# Reshaping a Nanobody Interface on the MYB-like Protein ETC1

The target is the MYB-like transcription factor ETC1 from Mesangiospermae, shown here in a form that may be a single domain of the protein.

Target sequence: MAESEYSSNENASIDSDSIEDQSKQDLELQFSEDEETLVIRMFNLVGERWGLIAGRIPGRTAEEIEKYWNTRYSTSQ

Starting nanobody sequence: DVQLVESGGGSVQAGGSLRLSCAASGRTLSILLRAWFRQAPGKEREFVVAIDTEDGNTSYADSVKGRFTISVDNAKDTVYLQMNSLKPEDTAVYYCAALAYLSDSYDLGNYWGLGTQVTVSS

Computed backbone of the complex, before any changes:
Amino acid sequence: MAESEYSSNENASIDSDSIEDQSKQDLELQFSEDEETLVIRMFNLVGERWGLIAGRIPGRTAEEIEKYWNTRYSTSQ
Amino acid sequence: DVQLVESGGGSVQAGGSLRLSCAASGRTLSILLRAWFRQAPGKEREFVVAIDTEDGNTSYADSVKGRFTISVDNAKDTVYLQMNSLKPEDTAVYYCAALAYLSDSYDLGNYWGLGTQVTVSS
């Protein structure tokens, strides 16, 4: 039952390449709670009109908002 | 609370024009977006156009681009939809919508009118 007890996790190497790519993606996709709420509310009204949504979120581009949405709400299936 | 009232609907022949109005009233802190939607019988409500009330940026559905024009009169809190070159496919109930902050709760909400009928005969 305690398969994940110890040695495999402790000896698992966390490579800098993988961590750096993840950190870069997380940094680009981090939205504040206020920004997230605004994106959700605007999307519920206007859909995938990312340019219109971006106009209300200072410092964010339409591409960043689309990437945020797709990463957070898209399904892989 | 925000109340939206549409007017200007009616019947026209294909190729004709109509201008819809939507007046906003009530106690809001700010209205961020004004939009028009439409719903034909048996179909889902579809987006027509939206405008950002601060910078005037607009986004139109492809099916109406070049024929419909949205405009805003901020002094009257009214948005207009000029519909030209109307087609039978434009027949629908048209709904005005807004994204706004409420004065009482400061919550961001979507608000809808009751709709106005547009009928385009061939």

Every structure and every effect reported below was computed, the effects resting on how a structure prediction model judged the interface, and nothing was measured. Residues are numbered sequentially along each chain, not by an antibody scheme.

## CDR3 and the outer edge of CDR2

Trial 1. Within the binder, the combined Leu99→Phe and Leu108→Gln change was predicted to decrease its affinity for the target. In the parent sequence, both residues lay in CDR3: Leu99 rested against the target's Met42, while Leu108 contacted Leu38 and Arg41 and its backbone hydrogen-bonded to Arg41. The variant's interface was not predicted with confidence, so its new contacts cannot be described. Glutamine is polar where leucine had met Leu38, which may have contributed. The parent sequence was kept.

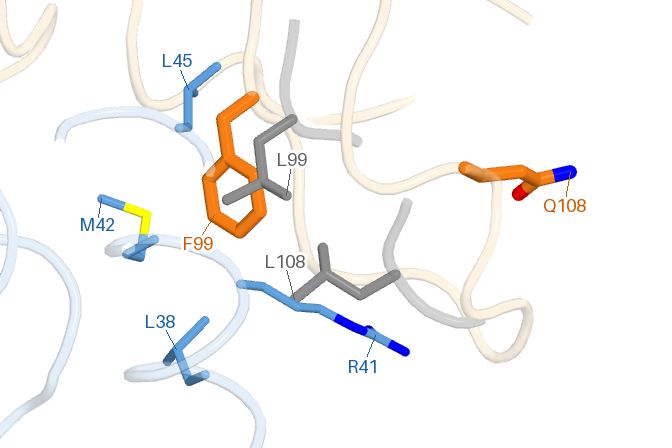
Leu99→Phe and Leu108→Gln, with the target's Leu38, Arg41, Met42 and Leu45; the old side chains are gray, the new ones orange and the target's residues blue. These views use one predicted model apiece and draw its polar contacts as dashes; the discussion ignores those that don't recur across predictions.

Trial 2. For the Gly56→Arg, Gly109→Asp variant, the predicted binding affinity improved. Position 56 is in CDR2 and position 109 in CDR3, and neither residue held a steady contact with the target before or after the substitution. The one recorded gain was nearby, where the binder's Asn110 came to rest against the target's Leu45. The contacts do not explain the improvement, and the two substitutions were not separated. Both were carried into the new parent sequence.

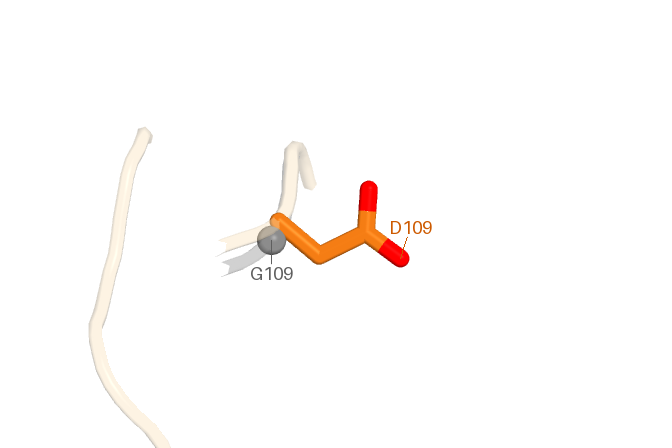
Gly109→Asp, with no target residue close enough to be drawn.

Trial 3. With Asn57→Tyr and Ala98→Ile in place, the binder was predicted to bind the target less readily. In CDR2, the Asn57 side chain had hydrogen-bonded to the backbone of the target's Gly51 and touched Leu52. Tyr57 gave up that hydrogen bond but lay against both residues. In CDR3, residue 98 only grazed Leu45, as alanine or as isoleucine. The contacts show a trade at position 57 but do not settle why the pair fell short. The parent sequence stayed as it was.

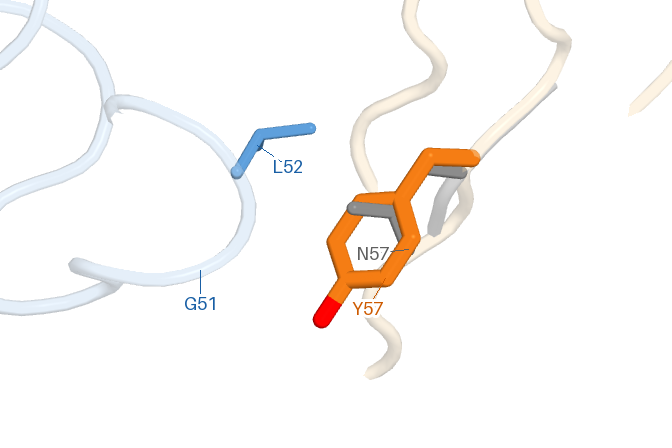
Asn57→Tyr, with the target's Gly51 and Leu52.

## CDR1 and CDR2 beside Arg49 and Arg56

Trial 4. Leu32→Glu, Asp52→Glu, Ser59→Val and Leu108→Gln were set together against the parent sequence, and the variant was predicted to be far worse. Leu32, in CDR1, had met the target's Arg56 through a backbone hydrogen bond and side-chain contact, and Asp52 had formed a salt bridge with the same arginine. Ser59 had hydrogen-bonded to Arg49 and touched Leu52, while Leu108 held its place at Leu38 and Arg41. No reliable arrangement was predicted for the variant. Valine's side chain cannot hydrogen-bond, a likely handicap beside Arg49, but four changes came together. None was kept.

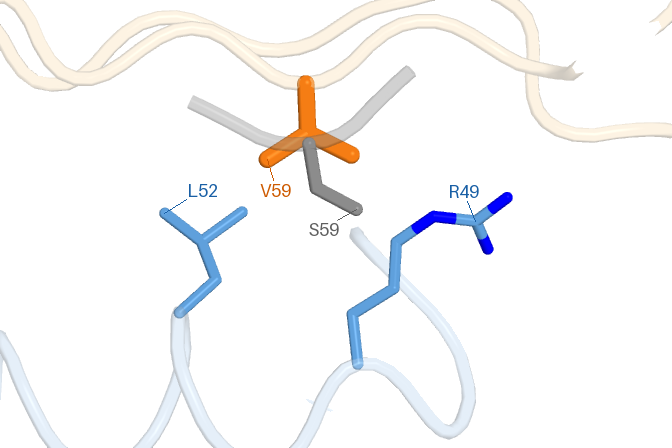
Ser59→Val, with the target's Arg49 and Leu52.

Trial 5. As for Leu32→Phe with Leu99→Val, this binder was expected to hold the target far more loosely than the parent sequence did. Phe32 still lay against the target's Arg56, but the backbone hydrogen bond from position 32 was gone, as was the one from the binder's Thr53 to Arg56. Leu99 had touched Arg41 and Met42; Val99 touched Arg41 and Leu45 instead. Valine is smaller than leucine, which may be why contact with Met42 was lost. The parent sequence was retained.

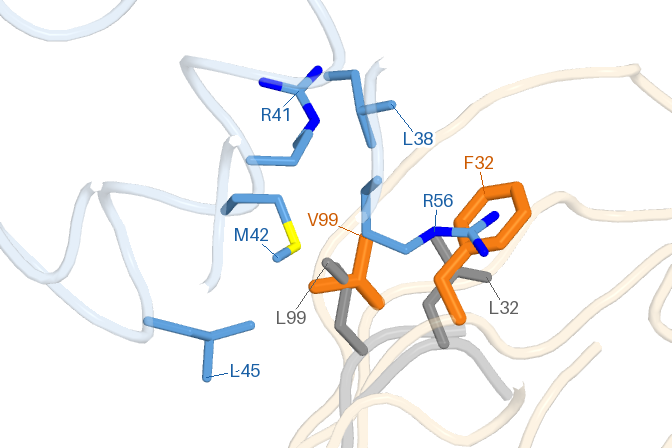
Leu99→Val and Leu32→Phe, with the target's Leu38, Arg41, Met42, Leu45 and Arg56.

Trial 6. Within the binder, the Ser59→Thr and Leu108→Arg change was predicted to decrease its affinity for the target by a large margin. Ser59 had hydrogen-bonded to the target's Arg49, and Leu108 had sat against Leu38 and Arg41. The new interface could not be placed with confidence. Arg108 would bring a positive charge to a site beside the target's own Arg41, so repulsion is a plausible cause. Thr59 keeps a hydroxyl group, and its separate effect is unknown. Neither substitution was carried forward.

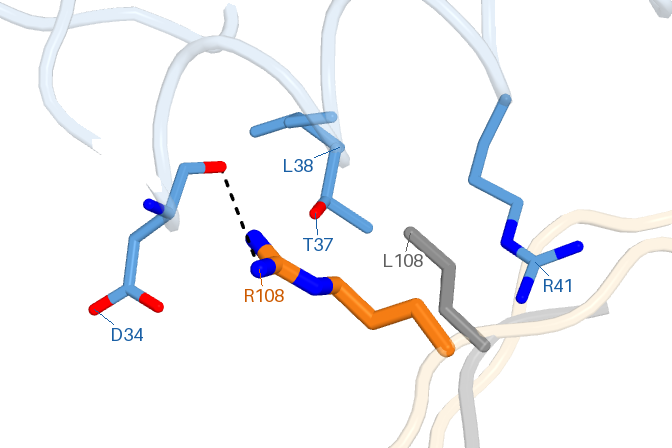
Leu108→Arg, with the target's Asp34, Thr37, Leu38 and Arg41.

Trial 7. For the Leu32→Tyr, Leu33→Val, Asp55→Tyr, Ser59→Arg variant, the predicted binding affinity declined sharply. Leu33, in CDR1, had rested on the target's Met42 and Leu45; the binder's Asp55 had made only slight contact with the target's Gly55; and Leu32 and Ser59 had met Arg56 and Arg49. The variant gave no dependable picture of what replaced these contacts. Arg59 would face Arg49 with a like charge, which probably did not help, though the four effects cannot be separated. The parent sequence was unchanged.

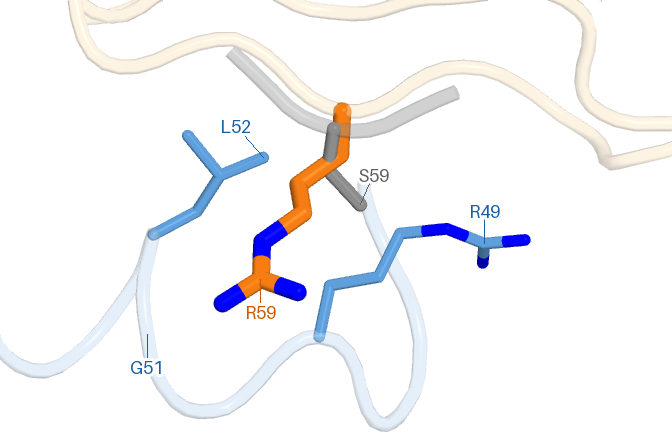
Ser59→Arg, with the target's Arg49, Gly51 and Leu52.

Trial 8. With Leu32→Ile and Ser59→Asp in place, the binder was predicted to bind the target about as before. Ile32 preserved both the backbone hydrogen bond and the side-chain contact with the target's Arg56. Asp59 exchanged serine's hydrogen bond to Arg49 for a salt bridge, but lost contact with Leu52, and the binder's Thr53 lost its hydrogen bond to Arg56. The negative charge of aspartate suits Arg49 and may have offset those losses. With no clear gain, the pair was not carried forward.

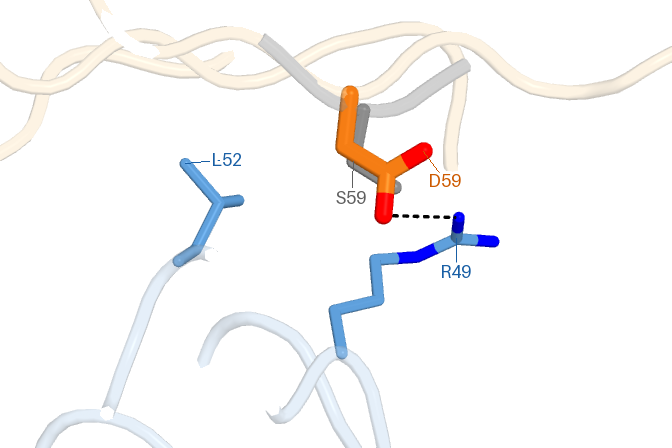
Ser59→Asp, with the target's Arg49 and Leu52.

## The surface around Met42 and Leu45

Trial 9. Leu33→Ile and Asn110→His were set against the parent sequence, and the variant was predicted to be better. Ile33 kept the contacts Leu33 had made with the target's Met42 and Leu45. Asn110 had touched only Leu45, whereas the His110 side chain hydrogen-bonded to the backbone of Arg41 and lay against Arg41, Asn44 and Leu45. The binder's Ser59 lost its contact with Leu52. The new contacts gathered at position 110, but the trial could not tell which substitution mattered. Both entered the parent sequence.

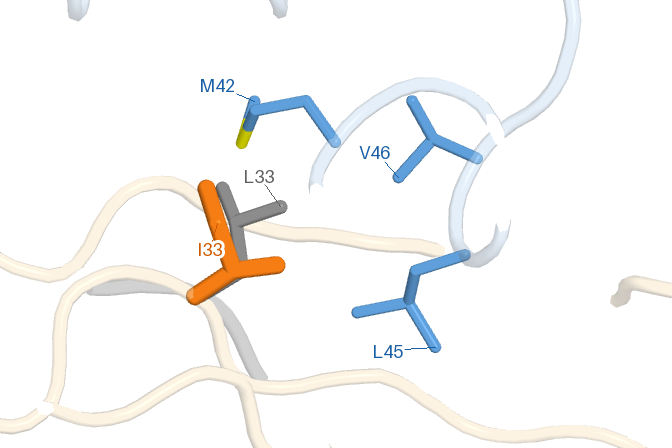
Leu33→Ile, with the target's Met42, Leu45 and Val46.

Trial 10. As for Thr53→Leu with Leu99→Thr, this binder was expected to hold the target far more loosely than the parent sequence did. Thr53, in CDR2, had hydrogen-bonded to the target's Arg56, and Leu99 had rested on Arg41 and Met42. The replacement contacts were not resolved with confidence. Leucine cannot offer a side-chain hydrogen bond to Arg56, a likely cost at position 53, though the share due to Thr99 is unknown. Both substitutions were dropped.

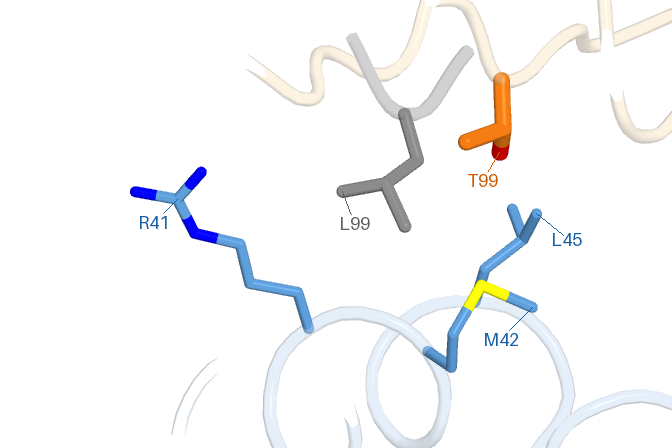
Leu99→Thr, with the target's Arg41, Met42 and Leu45.

Trial 11. Within the binder, the Leu32→Ala and Leu99→Lys change was predicted to decrease its affinity for the target by a large margin. Leu32 had contacted Arg56 with both backbone and side chain, and Leu99 had covered parts of Arg41 and Met42. No trustworthy interface was predicted for the variant. Lysine would place a positive charge near the target's Arg41, an unfavorable pairing that may explain part of the drop. The parent sequence stood.

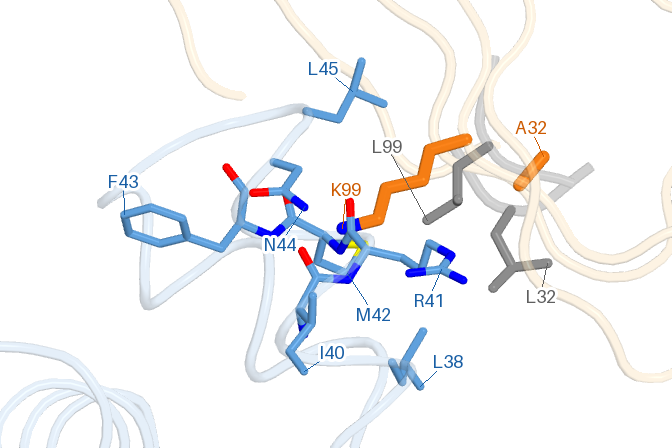
Leu99→Lys and Leu32→Ala, laid onto the earlier design's pose, with the target's Leu38, Ile40, Arg41, Met42, Phe43, Asn44 and Leu45.

Trial 12. For the Ile33→Glu, Asp55→Ser variant, the predicted binding affinity declined sharply. Ile33 had sat against the target's Met42 and Leu45, while the binder's Asp55 had only brushed the target's Gly55. The variant's contacts could not be assigned with confidence. A charged glutamate is poorly suited to a site lined by methionine and leucine, so position 33 is the likelier source of the loss, although the pair was not split. The parent sequence was kept.

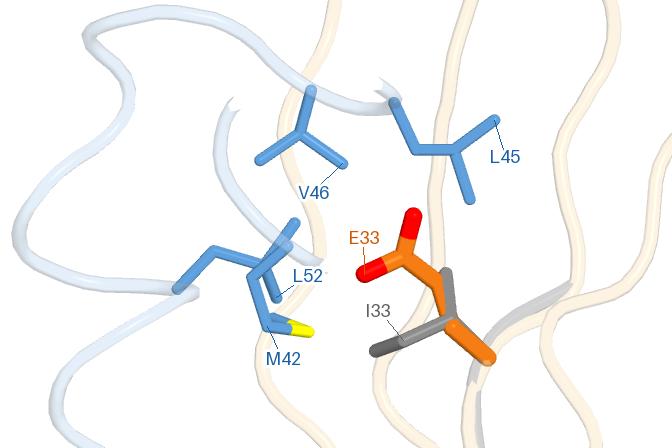
Ile33→Glu, laid onto the earlier design's pose, with the target's Met42, Leu45, Val46 and Leu52.

## CDR2 and CDR3 around Leu52 and Arg41

Trial 13. With Asn57→Asp, Thr58→Ala, Ser103→Ala and Leu108→Pro in place, the binder was predicted to bind the target more readily. Asp57 kept the contact with the target's Leu52. Thr58 had made no steady contact, and Ala58 only skimmed Leu52; residue 103 touched nothing steadily in either form. Pro108 preserved the backbone hydrogen bond to Arg41 and the contact with that residue, but gave up Leu38. These small shifts do not explain the gain. All four substitutions joined the parent sequence.

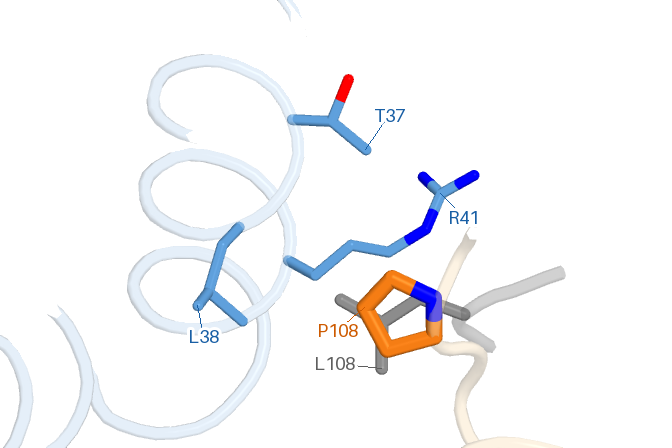
Leu108→Pro, with the target's Thr37, Leu38 and Arg41.

Trial 14. Glu54→Asp and His110→Ser were set against the parent sequence, and the variant was predicted to be roughly equivalent. Asp54 kept the salt bridge with the target's Arg56 and also lay against it. Ser110 lost the contacts of His110 with Arg41 and Asn44, leaving a faint touch on Leu45. Elsewhere, the binder's Tyr60 gained a backbone hydrogen bond to Arg49, and its Asp107 a salt bridge with Arg41. Those gains may have balanced the losses at 110. The parent sequence was not replaced.

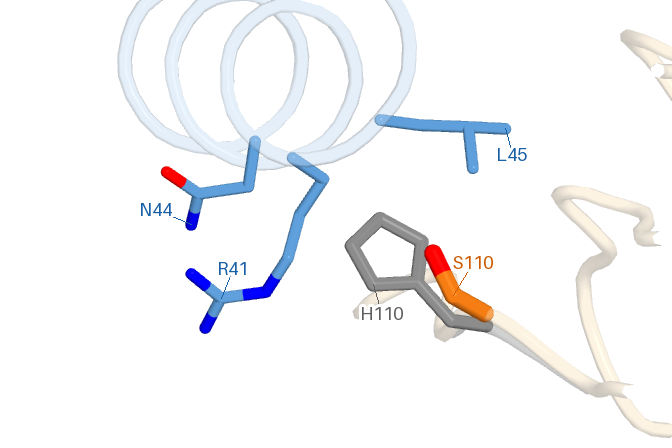
His110→Ser, with the target's Arg41, Asn44 and Leu45.

Trial 15. As for Leu32→Gln, Ile33→Phe, Leu99→Tyr and His110→Glu together, this binder was expected to hold the target far more loosely than the parent sequence did. The four original residues had spanned Arg56, Met42, Leu45, Arg41 and Asn44. What took their place was not predicted reliably. Phenylalanine is bulkier than isoleucine and may have crowded the site at Met42 and Leu45, but no single substitution can be held responsible. None was carried forward.

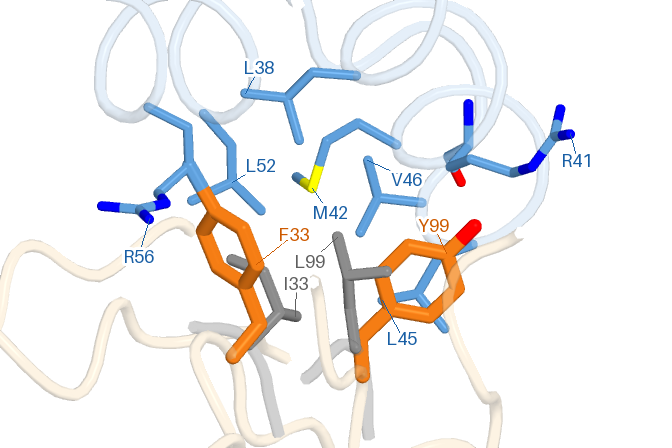
Ile33→Phe and Leu99→Tyr, with the target's Leu38, Arg41, Met42, Leu45, Val46, Leu52 and Arg56.

Trial 16. Within the binder, the Ile33→Met, Ser59→Ile, Leu99→Trp and Tyr101→Phe change was predicted to decrease its affinity for the target by a large margin. Ile33 and Leu99 had covered Met42 along with Leu45 and Arg41, Ser59 had hydrogen-bonded to Arg49, and Tyr101 had made marginal contact with Leu38. The variant's interface remained uncertain. Isoleucine cannot supply a side-chain hydrogen bond to Arg49, one possible cause among four. The parent sequence was retained.

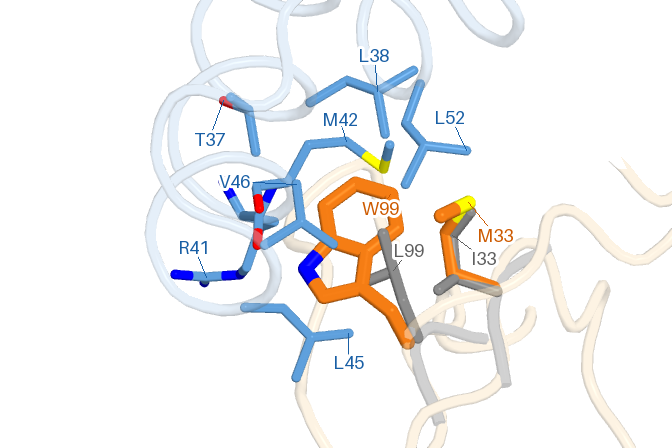
Leu99→Trp and Ile33→Met, laid onto the earlier design's pose, with the target's Thr37, Leu38, Arg41, Met42, Leu45, Val46 and Leu52.

## Contacts across the three loops

Trial 17. For the Leu32→Glu, Asp57→Tyr, Leu99→Pro, Pro108→Ala variant, the predicted binding affinity declined. Glu32 replaced the backbone hydrogen bond to the target's Arg56 with a salt bridge. Tyr57 touched Gly51 as well as Leu52, Pro99 exchanged Arg41 for Leu45 while keeping Met42, and Ala108 kept only its backbone hydrogen bond to Arg41. Backbone hydrogen bonds also appeared from Tyr60 to Arg49 and from Ala100 to Arg41. Against this, Thr53 lost its hydrogen bond to Arg56, Ile33 shifted from Leu45 to Arg56, and His110 left Asn44. Such a mixed balance does not explain the decline. The substitutions were not kept.

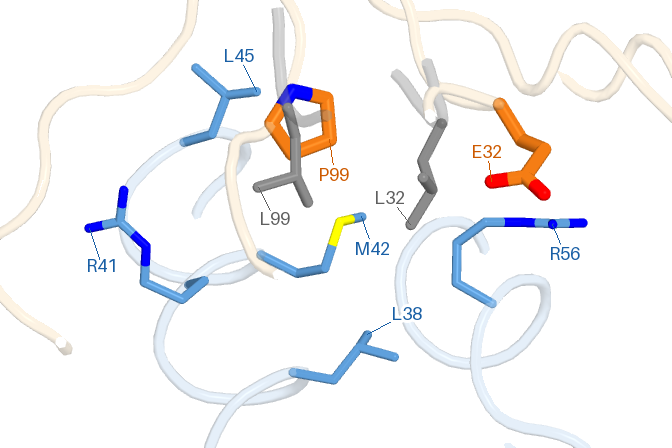
Leu99→Pro and Leu32→Glu, with the target's Leu38, Arg41, Met42, Leu45 and Arg56.

Trial 18. With Thr53→Ser and Ser59→Phe in place, the binder was predicted to bind the target much less readily. Ser53 made only a glancing contact with the target's Arg56, without threonine's hydrogen bond. Phe59 still lay against Arg49 and Leu52 but could not hydrogen-bond to Arg49 through its side chain, a probable weakness. The binder's Phe47 also lost Val46, and its Asp57 lost Leu52. The parent sequence remained in place.

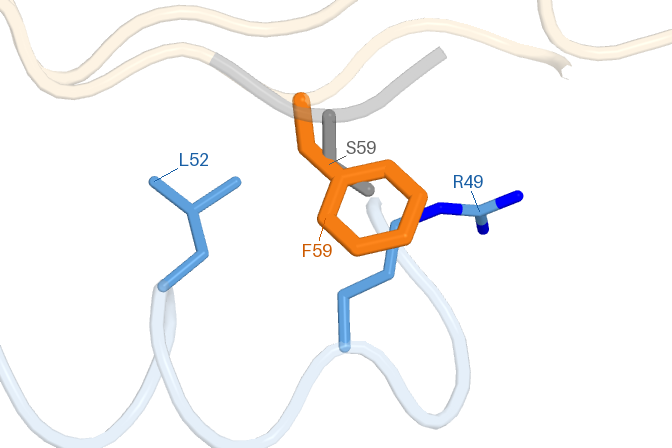
Ser59→Phe, with the target's Arg49 and Leu52.

## The complete interface

The best design overall was the parent sequence established in trial 13. It was predicted to bind far better than the starting nanobody, through an interface modelled with moderate confidence. It carries Leu33→Ile, Gly56→Arg, Asn57→Asp, Thr58→Ala, Ser103→Ala, Leu108→Pro, Gly109→Asp and Asn110→His.

Final nanobody sequence: DVQLVESGGGSVQAGGSLRLSCAASGRTLSILIRAWFRQAPGKEREFVVAIDTEDRDASYADSVKGRFTISVDNAKDTVYLQMNSLKPEDTAVYYCAALAYLADSYDPDHYWGLGTQVTVSS

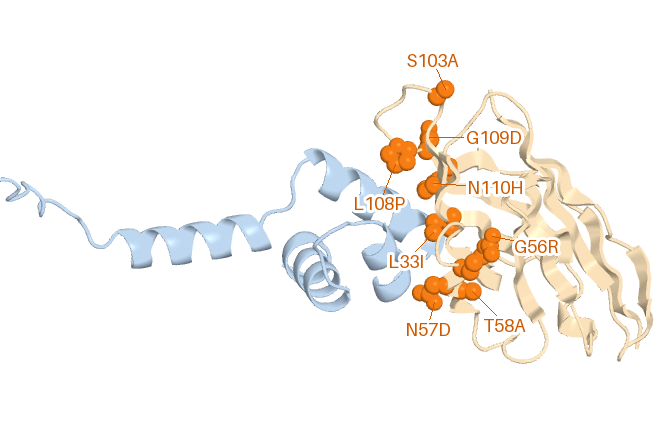
The whole final complex, with the target in pale blue, the binder in pale orange and the side chains that differ from the start as orange spheres.

## What this target wants from a binder

The predictions favor a binder that answers the target's arginines with acids and hydrogen bonds, and its greasy helix surface with fitted aliphatic side chains.

At Arg56, the final design uses Asp52, Glu54, Thr53 and the backbone of residue 32. Aspartate at 54 kept the salt bridge in a variant that held level. Leucine or isoleucine served at 32; phenylalanine, tyrosine, alanine, glutamine and glutamate appeared only in losing combinations. At Arg49, position 59 favors serine, with aspartate a workable alternative. Valine, isoleucine, phenylalanine and arginine there all fell in losing groups, as did threonine, though it was tried only beside Arg108.

Around Met42 and Leu45, position 33 favors isoleucine or leucine, and position 99 favors leucine. Every replacement tried at 99, whether larger, smaller, polar or charged, came in a losing combination, but never alone. Near Arg41, proline at 108 was compatible with a gain, while arginine and glutamine were not. Histidine at 110 brought more contacts, yet serine held level when paired with Asp54, so histidine may not be essential. At Leu52, asparagine or aspartate at 57 looks safer than tyrosine, which was in a losing group both times.

The main things to avoid are added positive charge facing Arg41 or Arg49, and charge set against Met42 and Leu45. One blemish remains in the final design: the binder's Asp107 touches Thr37 but lies close to the target's Asp34, a like charge. The framework contacts of Phe37, Phe47 and Trp112 were never varied, so their importance is untested. The gains that came with Arg56 and Asp109 in the binder also lack an explanation in the contacts, a reminder that a contact list does not capture everything the predictions reward.